# Editing a minibinder against a Desulfofervidus auxilii protein

The target is a nucleotidyltransferase domain-containing protein from Desulfofervidus auxilii.

Target sequence: MKQPKEYLPSVRIRFLDRGKILRELKELSLTLKKERQDVISIILFGSLAKGNYTGGSDADIIIIVKHSKKDLVERIFEFRKYFLNCSIPVDVLVYTEEEIKKMQHEGFIDSVMKEGVNLTCL

Starting binder: NKLIRELKREIKRYLREQYRLFKKKNRLATEVERLAADYKANGGDKEEYERQKKELKDQIKELLKEGEEVGKEQRKVNKELKEEEEKEEEAN

The two are predicted to dock like this:
Amino acid sequence: MKQPKEYLPSVRIRFLDRGKILRELKELSLTLKKERQDVISIILFGSLAKGNYTGGSDADIIIIVKHSKKDLVERIFEFRKYFLNCSIPVDVLVYTEEEIKKMQHEGFIDSVMKEGVNLTCL
Amino acid sequence: NKLIRELKREIKRYLREQYRLFKKKNRLATEVERLAADYKANGGDKEEYERQKKELKDQIKELLKEGEEVGKEQRKVNKELKEEEEKEEEAN
Repeated sequence: MKQPKEYLPSVRIRFLDRGKILRELKELSLTLKKERQDVISIILFGSLAKGNYTGGSDADIIIIVKHSKKDLVERIFEFRKYFLNCSIPVDVLVYTEEEIKKMQHEGFIDSVMKEGVNLTCL
Repeated sequence: NKLIRELKREIKRYLREQYRLFKKKNRLATEVERLAADYKANGGDKEEYERQKKELKDQIKELLKEGEEVGKEQRKVNKELKEEEEKEEEAN
């Protein structure tokens, strides 16, 4: 469905400003990387990365860390908190470099790594 | 080539499934956070709160396991597709 810009005053439709959201995500990502030396990169994927988003879209990210003693479930909660101030919901998964390497041929991770937007690069 | 097209369709199905699992895990994570916020704000039975939290986290854990199994199948299909594409290339 086409994303509308402006509608009648009686219709409450959220306009998702991709540029504004990307700036929020980049600032939150840089703050996270500064606070957590184990974070290597943060990759945005999904509809926001592709540009085919809607007003109800979430931000989808993969966080790559150098190492972790926590299981994948614990990592989700550990890192979601850093994105609570984003103006849209942020969905995360967190993997170590070693785990990413083992997943290289799984299609999904390959797609994220090849087509995603690295939020931690300038 | 029919086999190559079929394998590519299968890969797309696996990609959609992995994304579905990614979103479902995060919806459950949101439920845990809402449960925790409600408990922090309103109190209540700690034992029931801890039970509900564990149940939701166990569901996330099961979805992670399901994603690992989907990933294993996707690797097999990717390898088969690459082999079939190489055969077609050599025939041309």

Every structure and binding effect described here is computed, not measured.

## The first helix and its target partners

Put simply, Lys23Asn makes the binder stick far less tightly in the prediction. Lys23, on the binder's first helix, forms salt bridges with target Asp58, Asp60 and Asp91. Short, neutral asparagine only grazes Asp91, probably leaving this acidic cluster without a countercharge. The starting design remains the baseline.

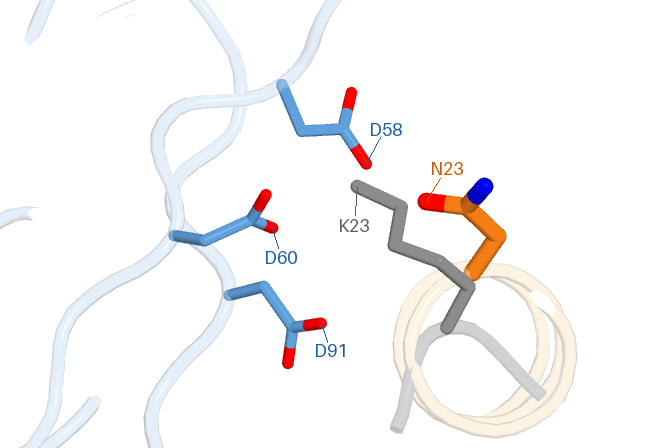
Binder edit Lys23Asn (old side chain gray, new orange) beside target Asp58, Asp60 and Asp91 (blue). Only one of the repeated predictions is pictured each time, with dashes for its possible hydrogen bonds; only those that persist from model to model count as bonds in the text.

The Phe22Ala+Glu33Arg+Gln74Asn candidate is predicted to be far less able to bind. No reliable complex emerges, so only the old contacts offer clues. Alanine removes a ring lying against target Phe45, Val92 and Leu93, arginine replaces the salt-bridge partner of target Arg80 with a like charge, and asparagine shortens a side chain touching target Gly107. Their effects cannot be separated.

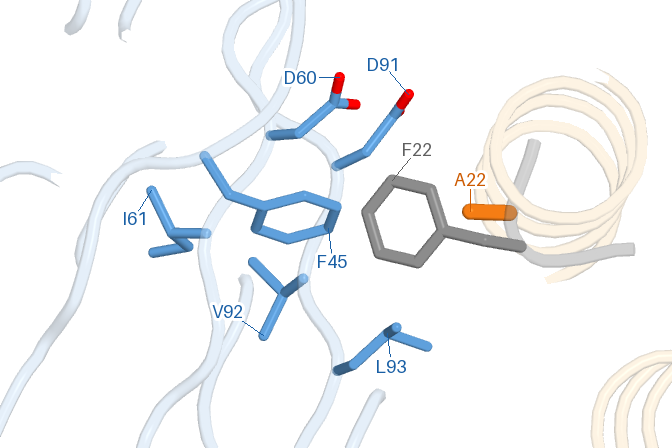
Phe22Ala near target Phe45, Asp60, Asp91, Val92 and Leu93.

With Asn26Gln, predicted recognition of the target is much poorer. Binder Asn26 hydrogen-bonds to target Arg80 and the backbone of Val92. Glutamine offers the same amide on a longer stalk, which may fit awkwardly, though no dependable structure is available to check.

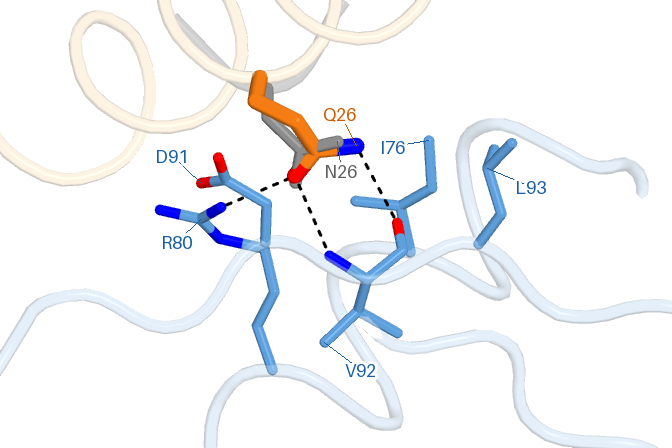
Asn26Gln near target Arg80, Asp91 and Val92.

Think of Ala29Ser as a large downgrade to predicted binding. Binder Ala29 nestles against target Phe77 and Arg80, where a hydroxyl might be buried without a partner. That is conjecture, since the variant's placement is uncertain.

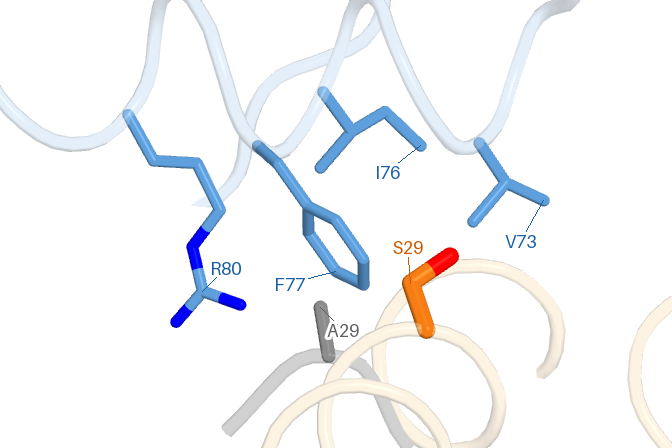
Ala29Ser near target Phe77 and Arg80.

Lys25Glu+Ala29Val+Arg75Ser yields a binder expected to grip less firmly than the baseline. Valine keeps the alanine's contacts and adds target Ile76, but glutamate nearly loses target Leu93. On the second helix, serine gives up arginine's contact with target His105 and its salt bridge to Glu106. Lost contacts or crowding by valine could be responsible.

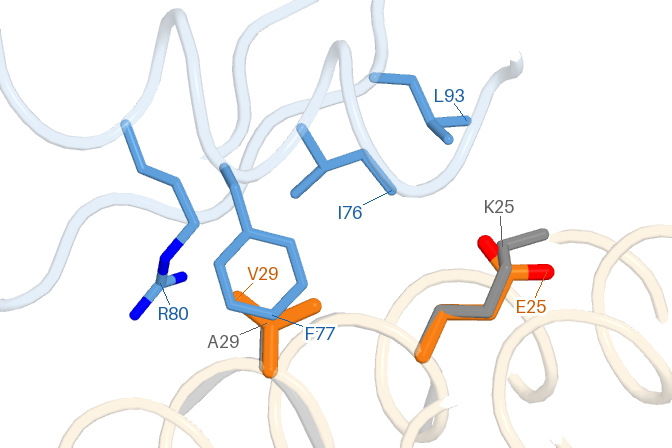
Ala29Val and Lys25Glu near target Ile76, Phe77, Arg80 and Leu93.

With Phe22Tyr+Lys23Ser+Lys57Ile, predicted binding stays roughly put. Tyrosine shifts to lie against target Leu93 and Phe108, serine abandons the aspartate salt bridges, and isoleucine preserves contact with target Val73 and Phe77. Binder Lys25 now pairs with target Asp91, which may explain why losing Lys23 is tolerated here. The baseline is unchanged.

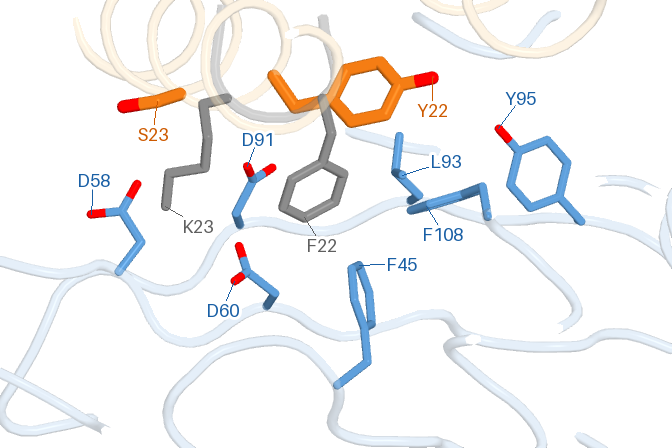
Phe22Tyr and Lys23Ser near target Asp58, Asp60, Asp91, Leu93 and Phe108.

Put simply, Tyr19Asn+Lys61Met+Leu64Met makes the modelled binder stick far less tightly. Binder Tyr19 touches target Phe45 and Phe108 and hydrogen-bonds to Asp60, a combination asparagine is probably too small to reproduce. The methionines also alter positions near target Leu72 and Val73, and without a trustworthy complex no single edit can be blamed.

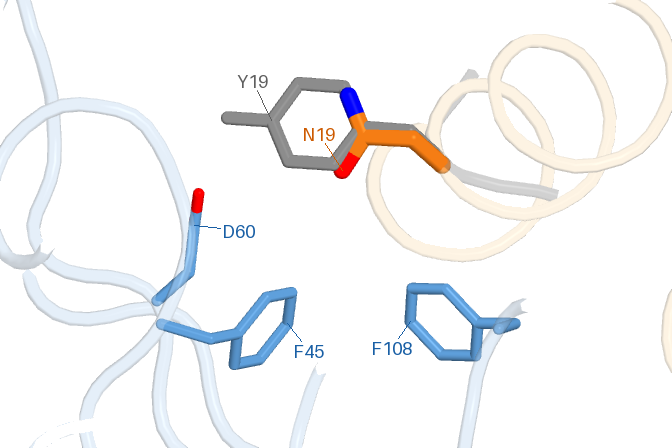
Tyr19Asn near target Phe45, Asp60 and Phe108.

## Both helices against the target's Val73 and Glu106 regions

The Lys57Glu candidate is predicted to be less able to bind. On the binder's second helix, Lys57 lies across target Val73 and Phe77, while glutamate retains only Val73. Lysine's long hydrocarbon stem probably matters, consistent with the earlier isoleucine covering both.

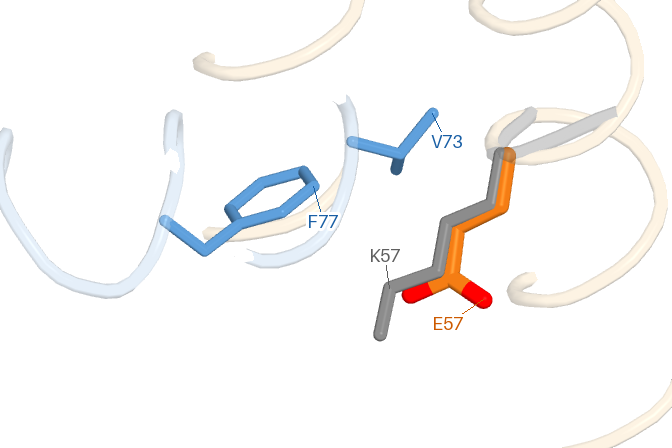
Lys57Glu near target Val73 and Phe77.

With Arg75Gln, predicted recognition is essentially intact. Glutamine still rests against target His105 and Glu106, so the lost salt bridge seems dispensable. The edit is not carried forward.

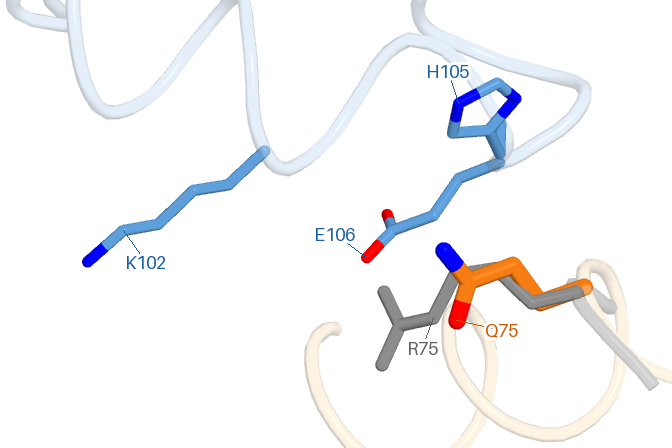
Arg75Gln near target Lys102, His105 and Glu106.

Think of Ile60Met+Lys61Arg+Gln74Asn as an upgrade to predicted binding. Methionine keeps target Val73 and Phe77 and reaches Ile76. Where lysine only brushed Val73, arginine lies against it and forms salt bridges with target Asp71 and Glu74. Asparagine trades contact with target Gly107 for a hydrogen bond to the Glu106 backbone. Any of these could contribute, and together they become the new baseline.

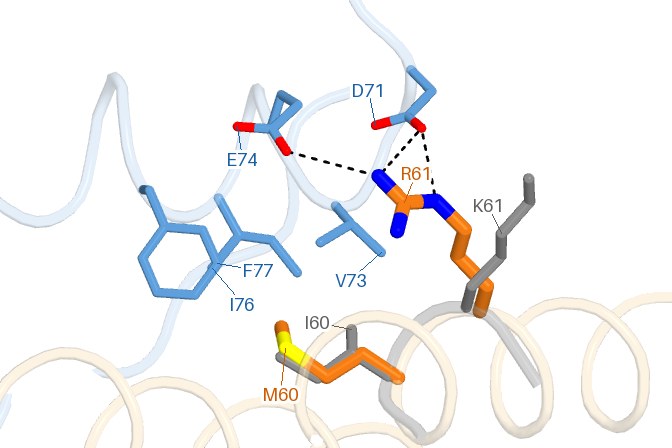
Ile60Met and Lys61Arg near target Asp71, Val73, Glu74, Ile76 and Phe77.

On this baseline, Asn26Gln yields a binder expected to grip less firmly. Glutamine keeps the hydrogen bonds to target Arg80 and Val92, but binder Met60 loses target Ile76, and binder Asn74 loses some contact with Glu106. The extra length may nudge the binder out of position, which would also fit its earlier result.

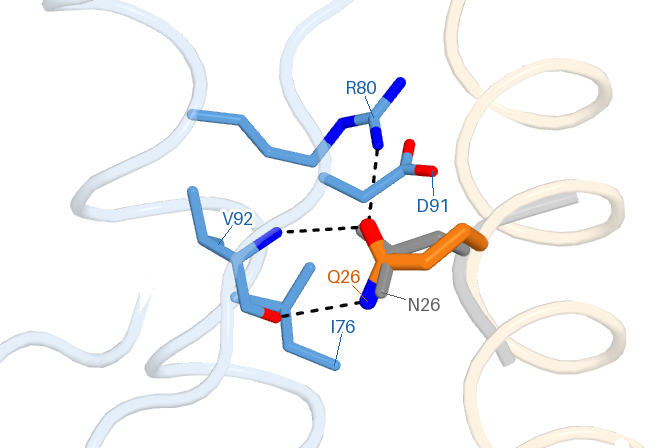
Asn26Gln near target Ile76, Arg80, Asp91 and Val92.

With Leu64Phe, predicted binding goes up. In the baseline, binder Leu64 touches only target Leu72, whereas the larger ring also reaches Val73, Ile76 and Leu93, apparently filling spare hydrophobic space. Elsewhere, binder Tyr14 engages target Glu106 and Gly107. This candidate becomes the baseline.

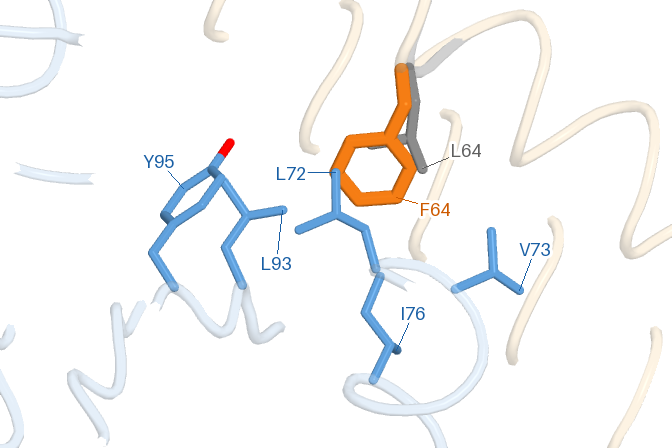
Leu64Phe near target Leu72, Val73, Ile76 and Leu93.

## Around target Phe77 and Arg80

Put simply, Ala29Val+Met60His+Arg61Met makes the binder stick far less tightly in the prediction. Valine adds bulk beside target Phe77, histidine brings polarity to the Val73 and Ile76 surface, and methionine cannot form salt bridges with target Asp71 and Glu74. All are plausible costs, but the bound arrangement is too uncertain to say more.

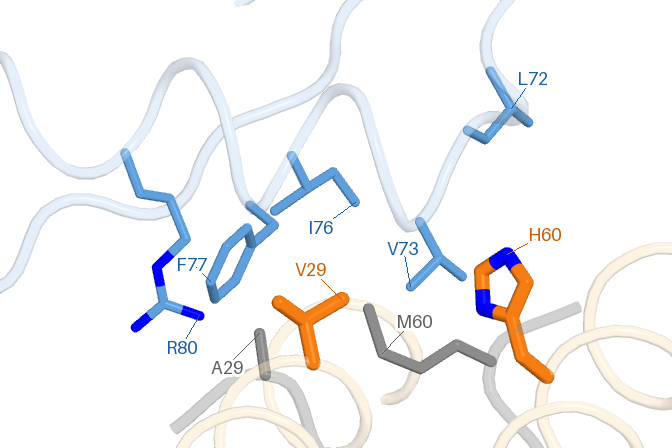
Ala29Val and Met60His near target Val73, Ile76, Phe77 and Arg80.

The Ala29Arg+Glu33Ser+Arg75Ala candidate is predicted to be much less able to bind. It places a bulky positive residue beside target Arg80, removes Arg80's acidic partner, and strips away contacts with target Lys102, Gln104 and Glu106. Crowding and repulsion are reasonable guesses, as no convincing complex forms.

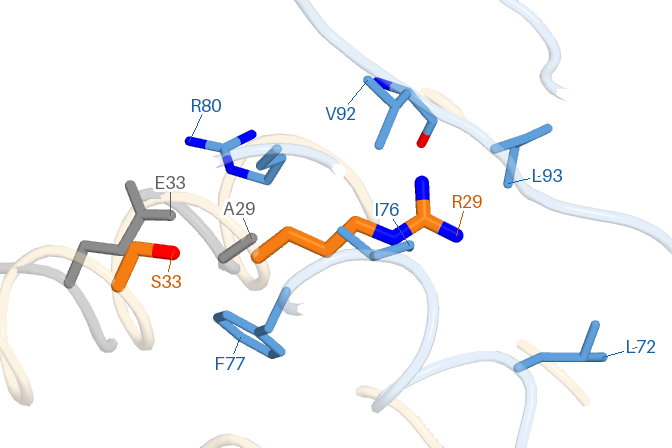
Ala29Arg and Glu33Ser, laid onto the baseline's bound position, near target Phe77 and Arg80.

With Glu33Met+Met60Ile+Lys72Arg, predicted recognition is about the same. Methionine at binder position 33 loses the salt bridge but touches target Phe77, Arg80 and Leu84, so nonpolar contact may substitute for charge. Isoleucine retains only target Val73, and arginine, like the lysine it replaces, just skims target Glu106. The baseline stands.

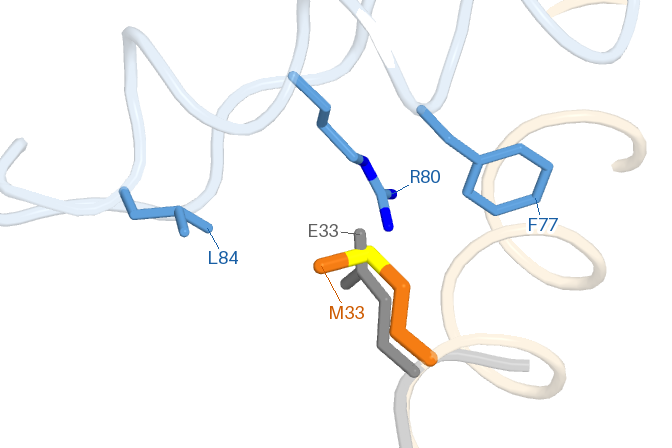
Glu33Met near target Phe77, Arg80 and Leu84.

## The hydrophobic patch and surrounding contacts

Think of Lys23Val+Phe64Gln+Gly71Leu as a downgrade to predicted binding. Valine forfeits the salt bridges to the target's aspartates, and glutamine keeps only Leu72 of the hydrophobic patch. Leucine gains contact with target Met103, evidently not enough to compensate. Both losses echo earlier single edits, though neither is isolated here.

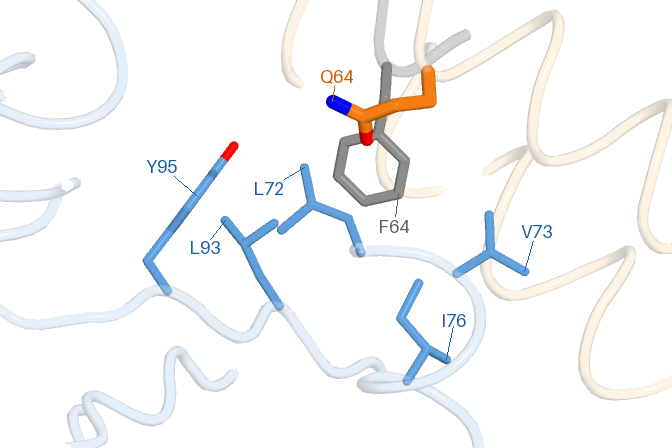
Phe64Gln near target Leu72, Val73, Ile76 and Leu93.

Tyr14Gly yields a binder expected to grip about as firmly as the baseline, and is not kept. Binder Tyr14 lies along target Glu106, Gly107 and Phe108 and makes backbone hydrogen bonds there, while glycine makes no lasting contact. The contacts do not explain this tolerance, but it suggests that Phe64's benefit does not depend on Tyr14.

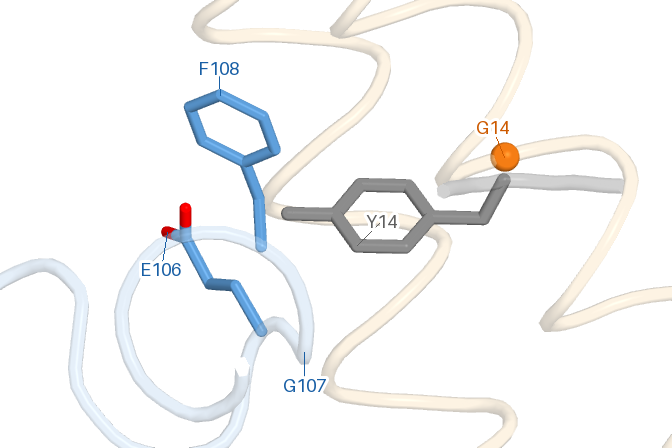
Tyr14Gly near target Glu106, Gly107 and Phe108.

With Phe22Tyr+Glu33Arg+Lys57Leu, predicted binding goes down sharply. Tyrosine adds hydrogen bonds to target Asp60 and the Asp91 backbone, but arginine leaves target Phe77 and Arg80 for Leu84. Leucine keeps Phe77 while losing target Val73 and a salt bridge to Glu74. Since tyrosine was tolerated in another combination, repulsion from Arg80 is a plausible, unproven cause.

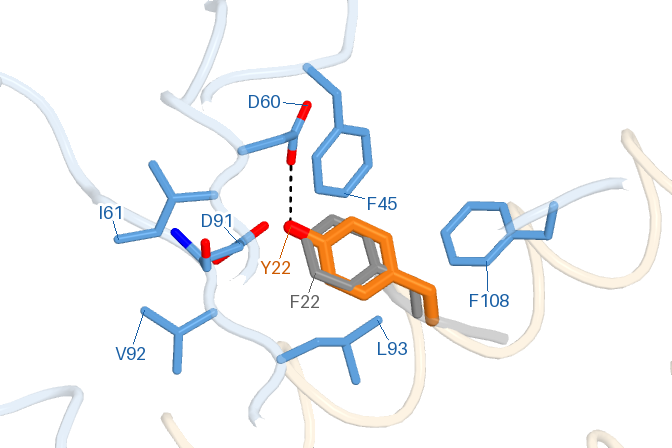
Phe22Tyr near target Phe45, Asp60, Asp91, Leu93 and Phe108.

Put simply, Arg61Lys leaves the modelled binder sticking much as before, and the baseline stays. Lysine still touches target Val73 but drops the salt bridges to Asp71 and Glu74. These seem to add little, perhaps because water competes for the charges.

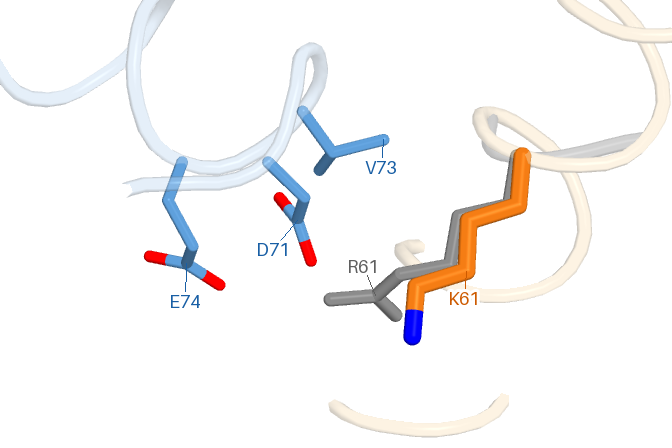
Arg61Lys near target Asp71, Val73 and Glu74.

## What this target wants from a binder

The best design carries Ile60Met+Lys61Arg+Leu64Phe+Gln74Asn. It is predicted to bind far better than the start, with a confidently modelled interface.

Final binder: NKLIRELKREIKRYLREQYRLFKKKNRLATEVERLAADYKANGGDKEEYERQKKELKDQMRELFKEGEEVGKENRKVNKELKEEEEKEEEAN

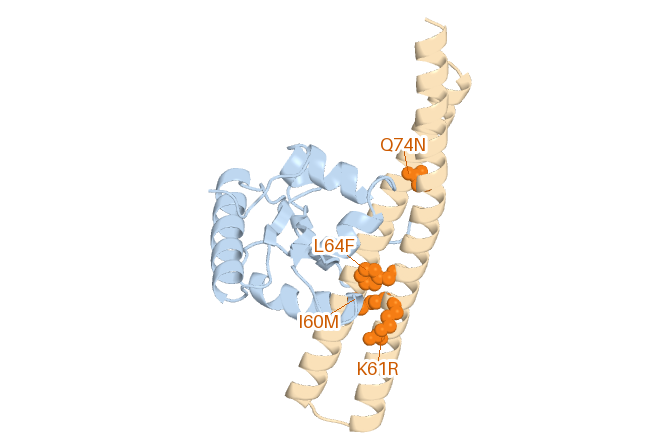
The final complex, with the target pale blue, the binder pale orange and side chains that differ from the start as orange spheres.

The predictions favor hydrophobic coverage of target Leu72, Val73, Ile76, Phe77 and Leu93. Phenylalanine at binder position 64 is the clearest gain, supported by a nonpolar residue at 60 and a hydrocarbon-rich side chain such as lysine at 57.

On the binder's first helix, they favor lysine at 23 facing the target's aspartates, asparagine at 26 linking target Arg80 and Val92, and alanine at 29 against target Phe77. Aromatic rings at 19 and 22 look worth keeping, and position 33 accepts glutamate or methionine, although that evidence comes from combined edits.

The binder's Tyr14 and the salt bridges from its Arg61 and Arg75 each appear dispensable. The predictions argue against lengthening position 26, making 29 polar or bulky, placing an acid at 57, removing the positive charge near the target's aspartates without a replacement and, more tentatively, setting arginine beside target Arg80.